# Exploring a nanobody's interface with a bacterial phosphotransferase

The surface that our nanobody covered on its target, a bacterial phosphotransferase, combined acidic loops with helices bearing both polar and hydrophobic side chains. Every structure and binding effect here was computed rather than measured, and may be mistaken.

The target: MSADIWLITGAQASGKSTIADLLARQFERGVHVRGGQFYRWAVRGWVHVGDDAPEEEIVRNLRLRYRLSALSAAEYADADFTTVVQDNIYGQDVAGWLDLVAPRPRYLVVLRPSVDIVSARDAARTTATGKIAYRGDFTPAINDLHVASTPHDLGLWLDTSSQTPEETVANILARQDQARVPTNSNPPRPPAGKGGIGLTGQR

The starting nanobody: QVQLVESGGGLVQAEGSLRLSCLVSGDYYGMIVMGWYRQAPGKQREFVARIAGERIIEYADSVRGRFTISKDNSKKTLYLQMGSLQPEDTAVYYCRLDGYKDYWGQGTQVTVSS

Numbering runs sequentially along each chain, with no antibody scheme. Each round tested one replacement against the reference, the best design so far.

## Round 1: K101L

We begin in the binder's CDR3, where Lys101 hydrogen-bonded to the backbone of target Ala53 and packed against Ala53 and Ile58. Leucine came out far behind in the prediction. No reliable pose emerged, perhaps because leucine offered neither a hydrogen-bond donor nor a positive charge for this acidic region.

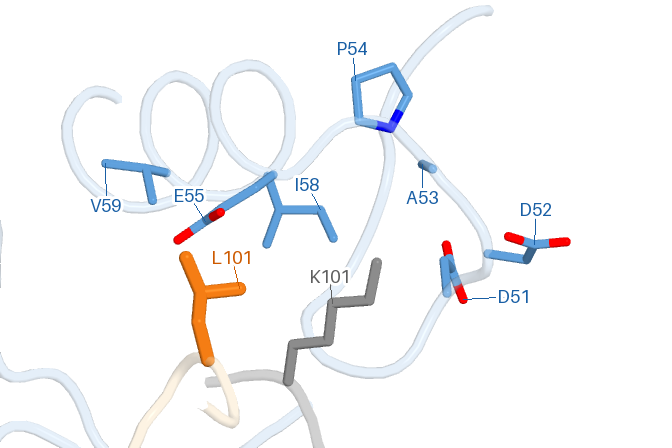
K101L near target Ala53, Glu55 and Ile58, with the old side chain gray, the new one orange and target residues blue. Only one of the repeated predictions is pictured each time, with dashes for its possible hydrogen bonds; the text goes by what most predictions agree on, which may be fewer bonds.

## Round 2: K101T

Next, threonine replaced the same lysine beside target Ala53 and Ile58. This was predicted to impair binding severely. The complex again lacked a dependable pose; threonine has a hydroxyl, but was probably too short to substitute.

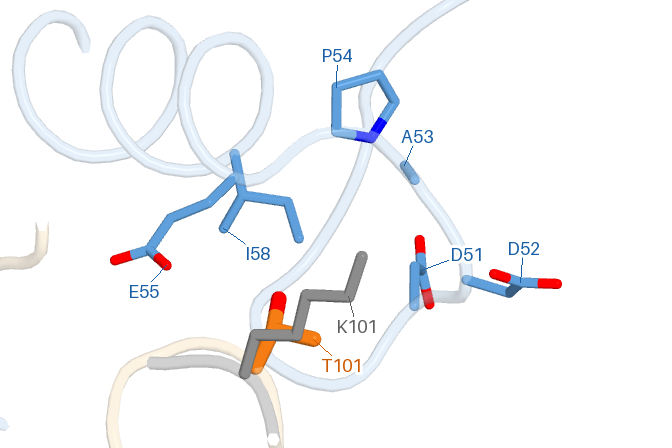
K101T with target Ala53, Glu55 and Ile58.

## Round 3: R96K

Binder Arg96, also in CDR3, rested against target Asp137 and hydrogen-bonded to its backbone. Lysine was expected to hurt. Its placement was too uncertain to show contacts, but since lysine keeps the charge, arginine's broad guanidinium group may have mattered.

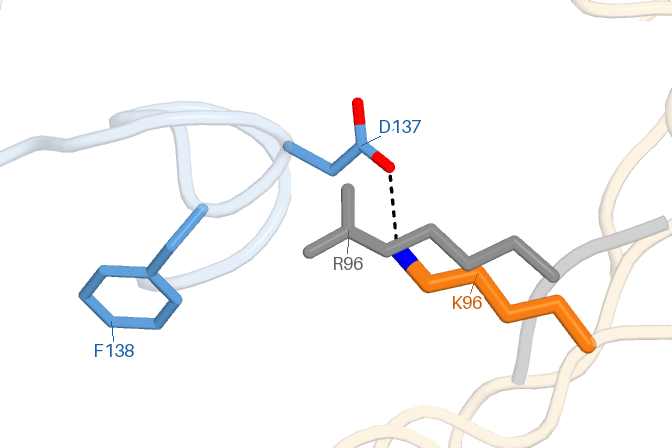
R96K with target Asp137 and Phe138.

## Round 4: Y103L

Further along CDR3, binder Tyr103 made a hydrogen bond to Glu55, on a target helix. Leucine was computed to be highly unfavorable. The model settled on no clear pose, plausibly because the hydroxyl that served the carboxylate was gone.

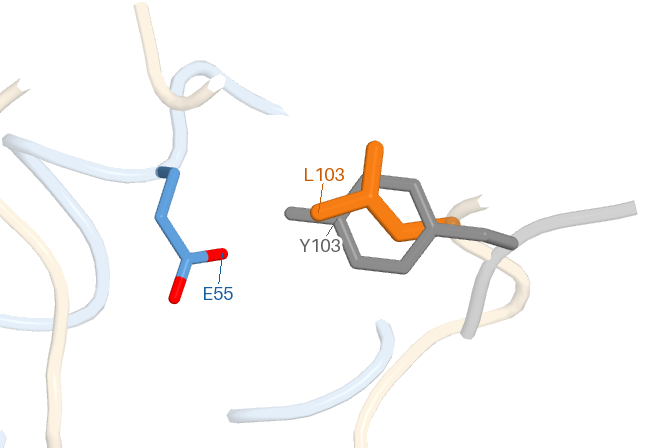
Y103L with target Glu55.

## Round 5: Y29T

Now to CDR1, where binder Tyr29 packed against target Glu55 and Val59 and bonded to Glu55 through its own backbone. Threonine was predicted to be neutral, so the reference stood. It only grazed Glu55, but binder Met31 gained contact with target Tyr90, and binder Ile56 with target Ala148, possibly compensating.

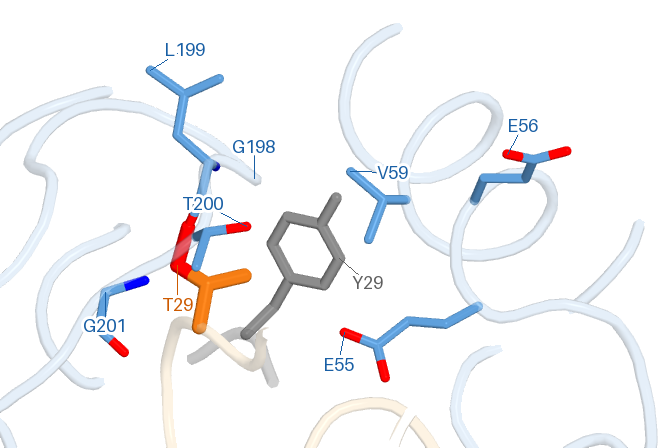
Y29T with target Glu55, Glu56 and Val59.

## Round 6: K101V

Valine took the place of binder Lys101, the partner of target Ala53 and Ile58. The prediction put it far behind, with no trustworthy pose. Like leucine and threonine, it lacked the long, positively charged arm that this site seemed to favor.

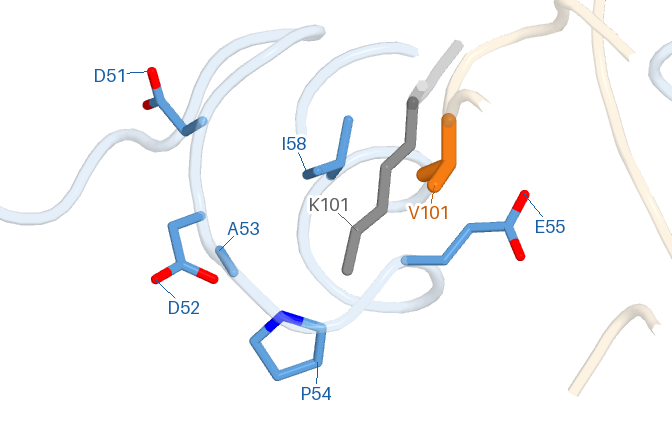
K101V with target Ala53, Glu55 and Ile58.

## Round 7: Y103W

Binder Tyr103, hydrogen-bonded to target Glu55, became tryptophan. This was predicted to be strongly deleterious, and the binder could not be placed reliably. An aromatic ring alone apparently did not suffice; tryptophan is bulkier and holds its donor in a different position.

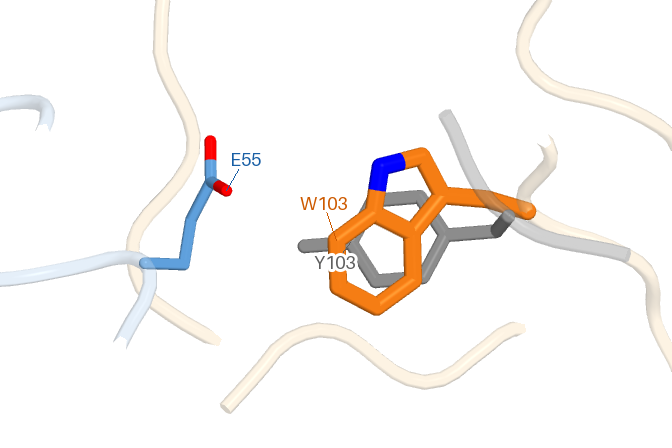
Y103W with target Glu55.

## Round 8: R50V

In CDR2, binder Arg50 lay against target Ile142 and Leu145. Valine came out ahead in the prediction, and this design became the reference.

The pose shifted, with Val50 packing on Leu145. Binder Met31 gained target Gly91, binder Val33 gained target His146, and binder Ile56 moved from Leu145 to target Ala148. A compact nonpolar side chain probably suited this hydrophobic helix face better than a long charged one.

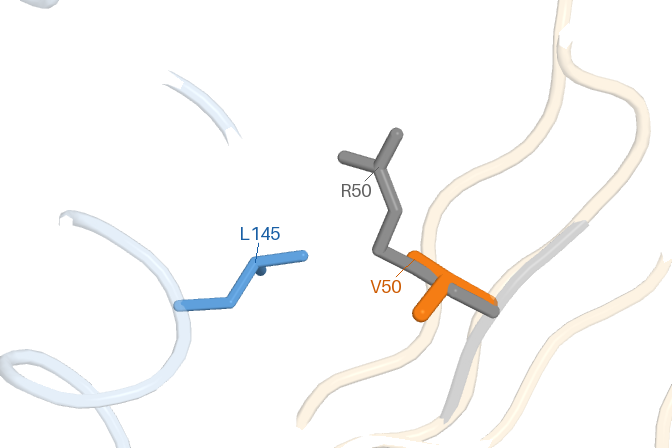
R50V with target Leu145, the old binder laid onto the new pose.

## Round 9: I32V

Binder Ile32, in CDR1, had no persistent contact with the target. Trimming it to valine was predicted to improve binding, and the replacement joined R50V in the reference. Val32 merely brushed target His146, so the contacts did not explain the gain.

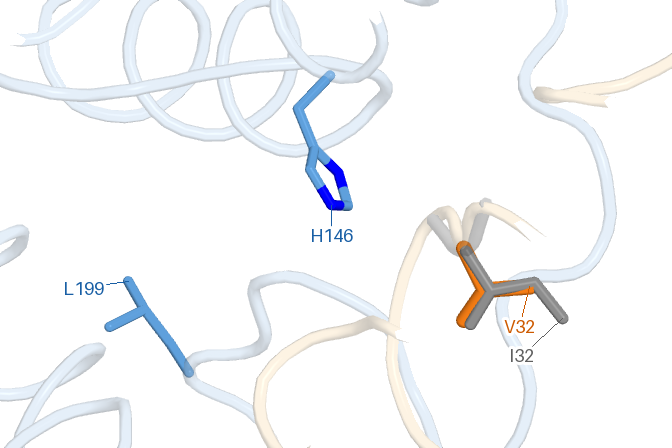
I32V with target His146 and Leu199.

## Round 10: M31F

Next door, binder Met31 lightly touched target Gly91, Gln92, His146 and Ser149. Phenylalanine came out about level in the prediction and was not kept. The ring packed on His146 and Ser149, but binder Val50 and Ile56 lost their contacts with target Leu145 and Ala148, perhaps canceling the benefit. Binder Asp102 also moved away from the like-charged target Asp137.

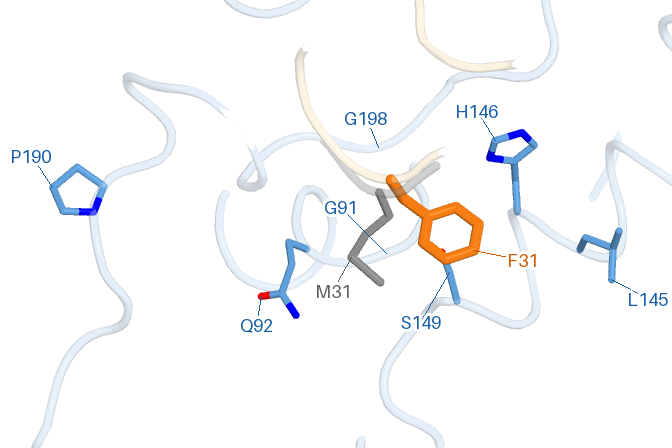
M31F with target Gly91, Gln92, His146 and Ser149.

## Round 11: Y29H

Binder Tyr29 now packed on target Glu55, Glu56 and Val59, with its backbone still bonded to Glu55. Histidine was computed to be unfavorable. The pose shifted and the Glu56 contact disappeared, while the others remained. Since threonine had given up more without penalty in an earlier design, the cause was unclear.

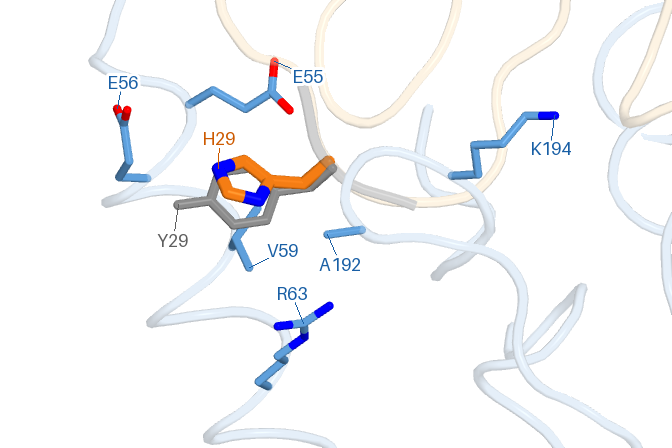
Y29H with target Glu55, Glu56 and Val59.

## Round 12: Y103I

Isoleucine was tried at binder Tyr103, whose partner remained target Glu55. It was expected to hurt badly. Ile103 made no lasting contact with the target, and all three replacements here pointed to a need for tyrosine's precisely placed hydroxyl.

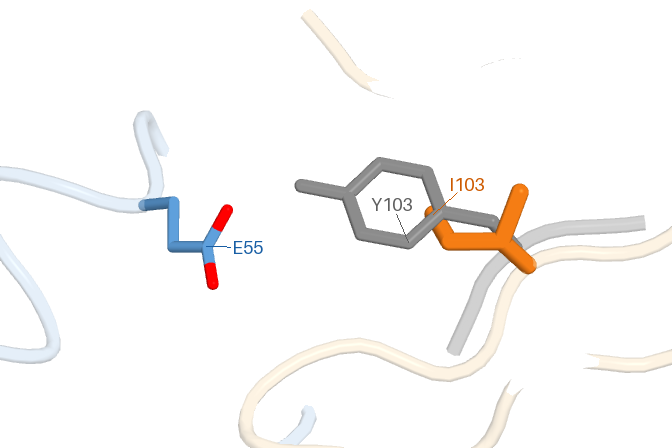
Y103I with target Glu55.

## Round 13: Y29R

Arginine replaced binder Tyr29 against target Glu55, Glu56 and Val59. The modelled design fell far behind. Arg29 kept the backbone bond and the Val59 contact but formed no salt bridge with either glutamate. Binder Ala52 lost target Leu145, and binder Lys101 lost its packing on Glu55. That wider loosening may have outweighed any relief as binder Asp102 left target Asp137.

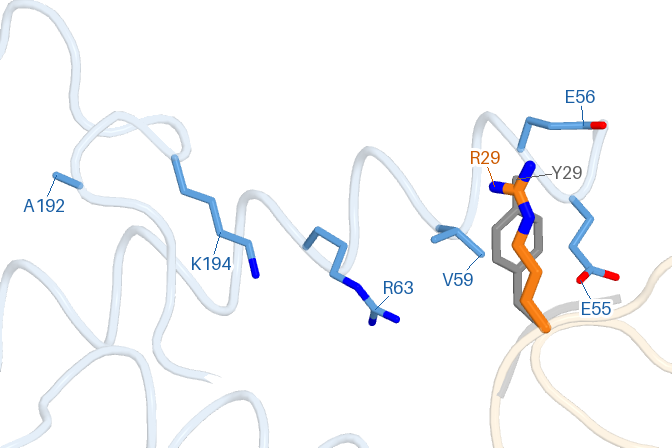
Y29R with target Glu55, Glu56, Val59 and Arg63.

## Round 14: R96K

Lysine returned in the updated reference, where binder Arg96 still packed on target Asp137 and bonded to its backbone. Once more it was predicted to impair binding. Lys96 scarcely reached Asp137, suggesting that the lost hydrogen bond mattered. New packing of binder Tyr37 on Asp137 and binder Val50 on target Ile142 did not compensate, nor did separating binder Asp102 from Asp137.

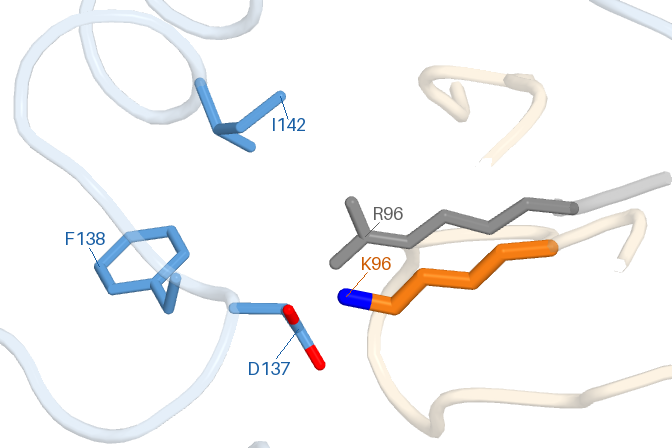
R96K with target Asp137, Phe138 and Ile142.

## Round 15: M31S

Binder Met31, loosely touching target Gly91, Gln92, His146 and Ser149, became serine. This was predicted to be beneficial and was carried into the reference.

Ser31 hydrogen-bonded to His146, while binder Tyr29 gained target Gly193 and binder Asp98 gained target Ile142. A small polar partner seemed to suit the histidine better than the bulk of methionine or phenylalanine.

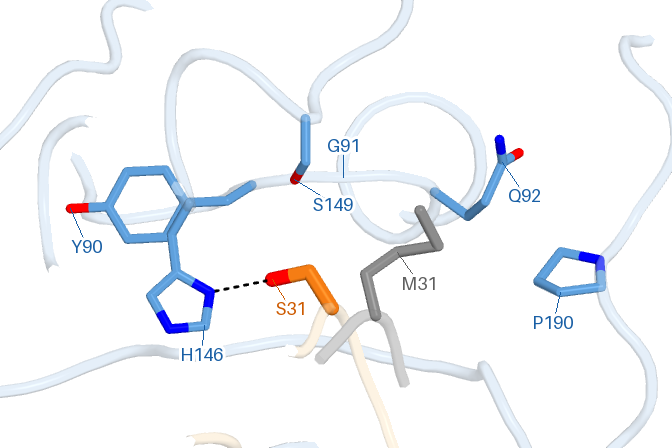
M31S with target Gly91, Gln92, His146 and Ser149.

## Round 16: G30I

Binder Gly30, in CDR1, had only a faint contact with target Asp93. Isoleucine was computed to be neutral, leaving the reference unchanged.

The pose shifted and Ile30 grazed target Glu55. Binder Tyr29, Val32 and Tyr100 gained packing on target Glu56, His146 and Asp93, respectively. However, binder Ser31 and Val33 lost His146, and binder Asp98 lost target Ile142, apparently an even trade.

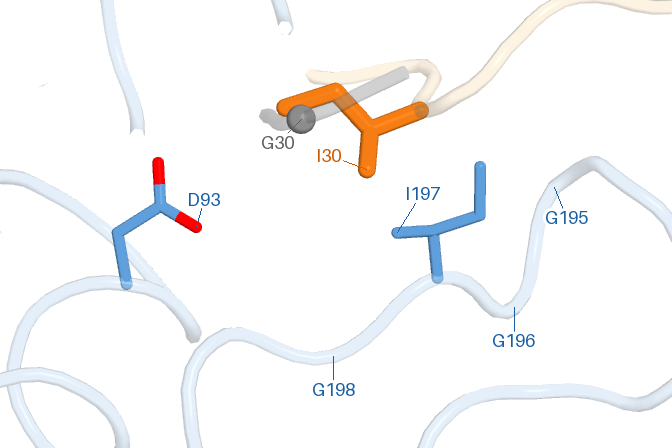
G30I with target Asp93 and Gly195 to Gly198.

## Round 17: Y29R

Arginine was tried again at binder Tyr29, which now packed on target Glu55, Val59, Gly193 and Lys194 and retained its backbone bond to Glu55. The replacement was expected to hurt. The backbone bond survived, but the packing vanished and Arg29 lay near target Arg63. Charge repulsion may have contributed, despite a new hydrogen bond from binder Ser31 to target Ser149.

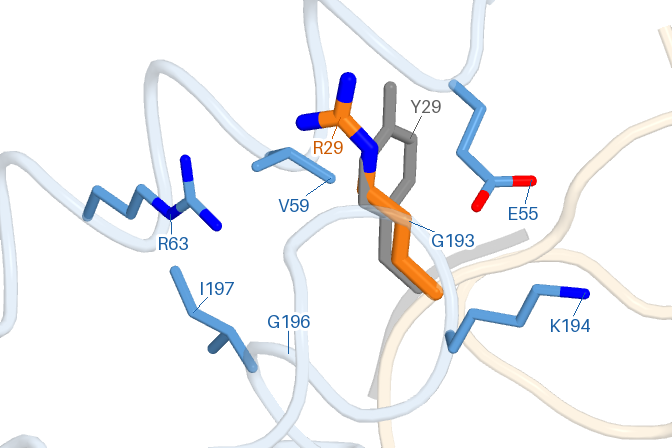
Y29R with target Glu55, Val59, Arg63, Gly193 and Lys194.

## What this target wants from a binder

The best design came from round 15 and combined R50V, I32V and M31S. It came out far ahead of the start in the prediction, with a confidently modelled interface.

Its sequence: QVQLVESGGGLVQAEGSLRLSCLVSGDYYGSVVMGWYRQAPGKQREFVAVIAGERIIEYADSVRGRFTISKDNSKKTLYLQMGSLQPEDTAVYYCRLDGYKDYWGQGTQVTVSS

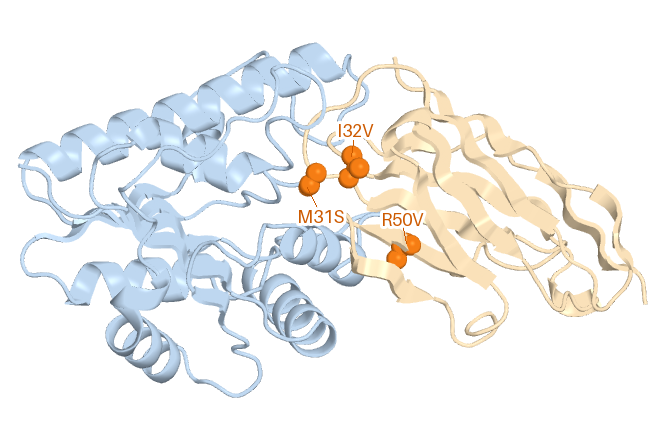
The final complex, with the target pale blue, the binder pale orange and side chains differing from the start as orange spheres.

At the target's acidic patches, the predictions favored keeping the binder's CDR3 anchors: lysine at 101 for the Ala53 backbone, tyrosine at 103 for Glu55, and arginine at 96 for the Asp137 backbone. Every replacement there was predicted to hurt, even lysine for arginine. Binder Tyr100 also engaged target Gly50, Val59 and Leu62, and framework Arg45 and Trp104 met target Asp137, though these were never varied.

Against the target helix carrying Leu145 and His146, the predictions favored smaller binder side chains: nonpolar valine at 50, alongside Val33 and Ala52, and hydrogen-bonding serine at 31. Valine at 32 was also preferred, for reasons the contacts left open. Extra bulk at binder position 30 or 31 brought no computed gain.

At binder position 29, the predictions favored keeping tyrosine, tolerated threonine in the starting design, and argued for avoiding histidine and arginine. Nearby glutamates on the target were not enough to make a positive charge favorable.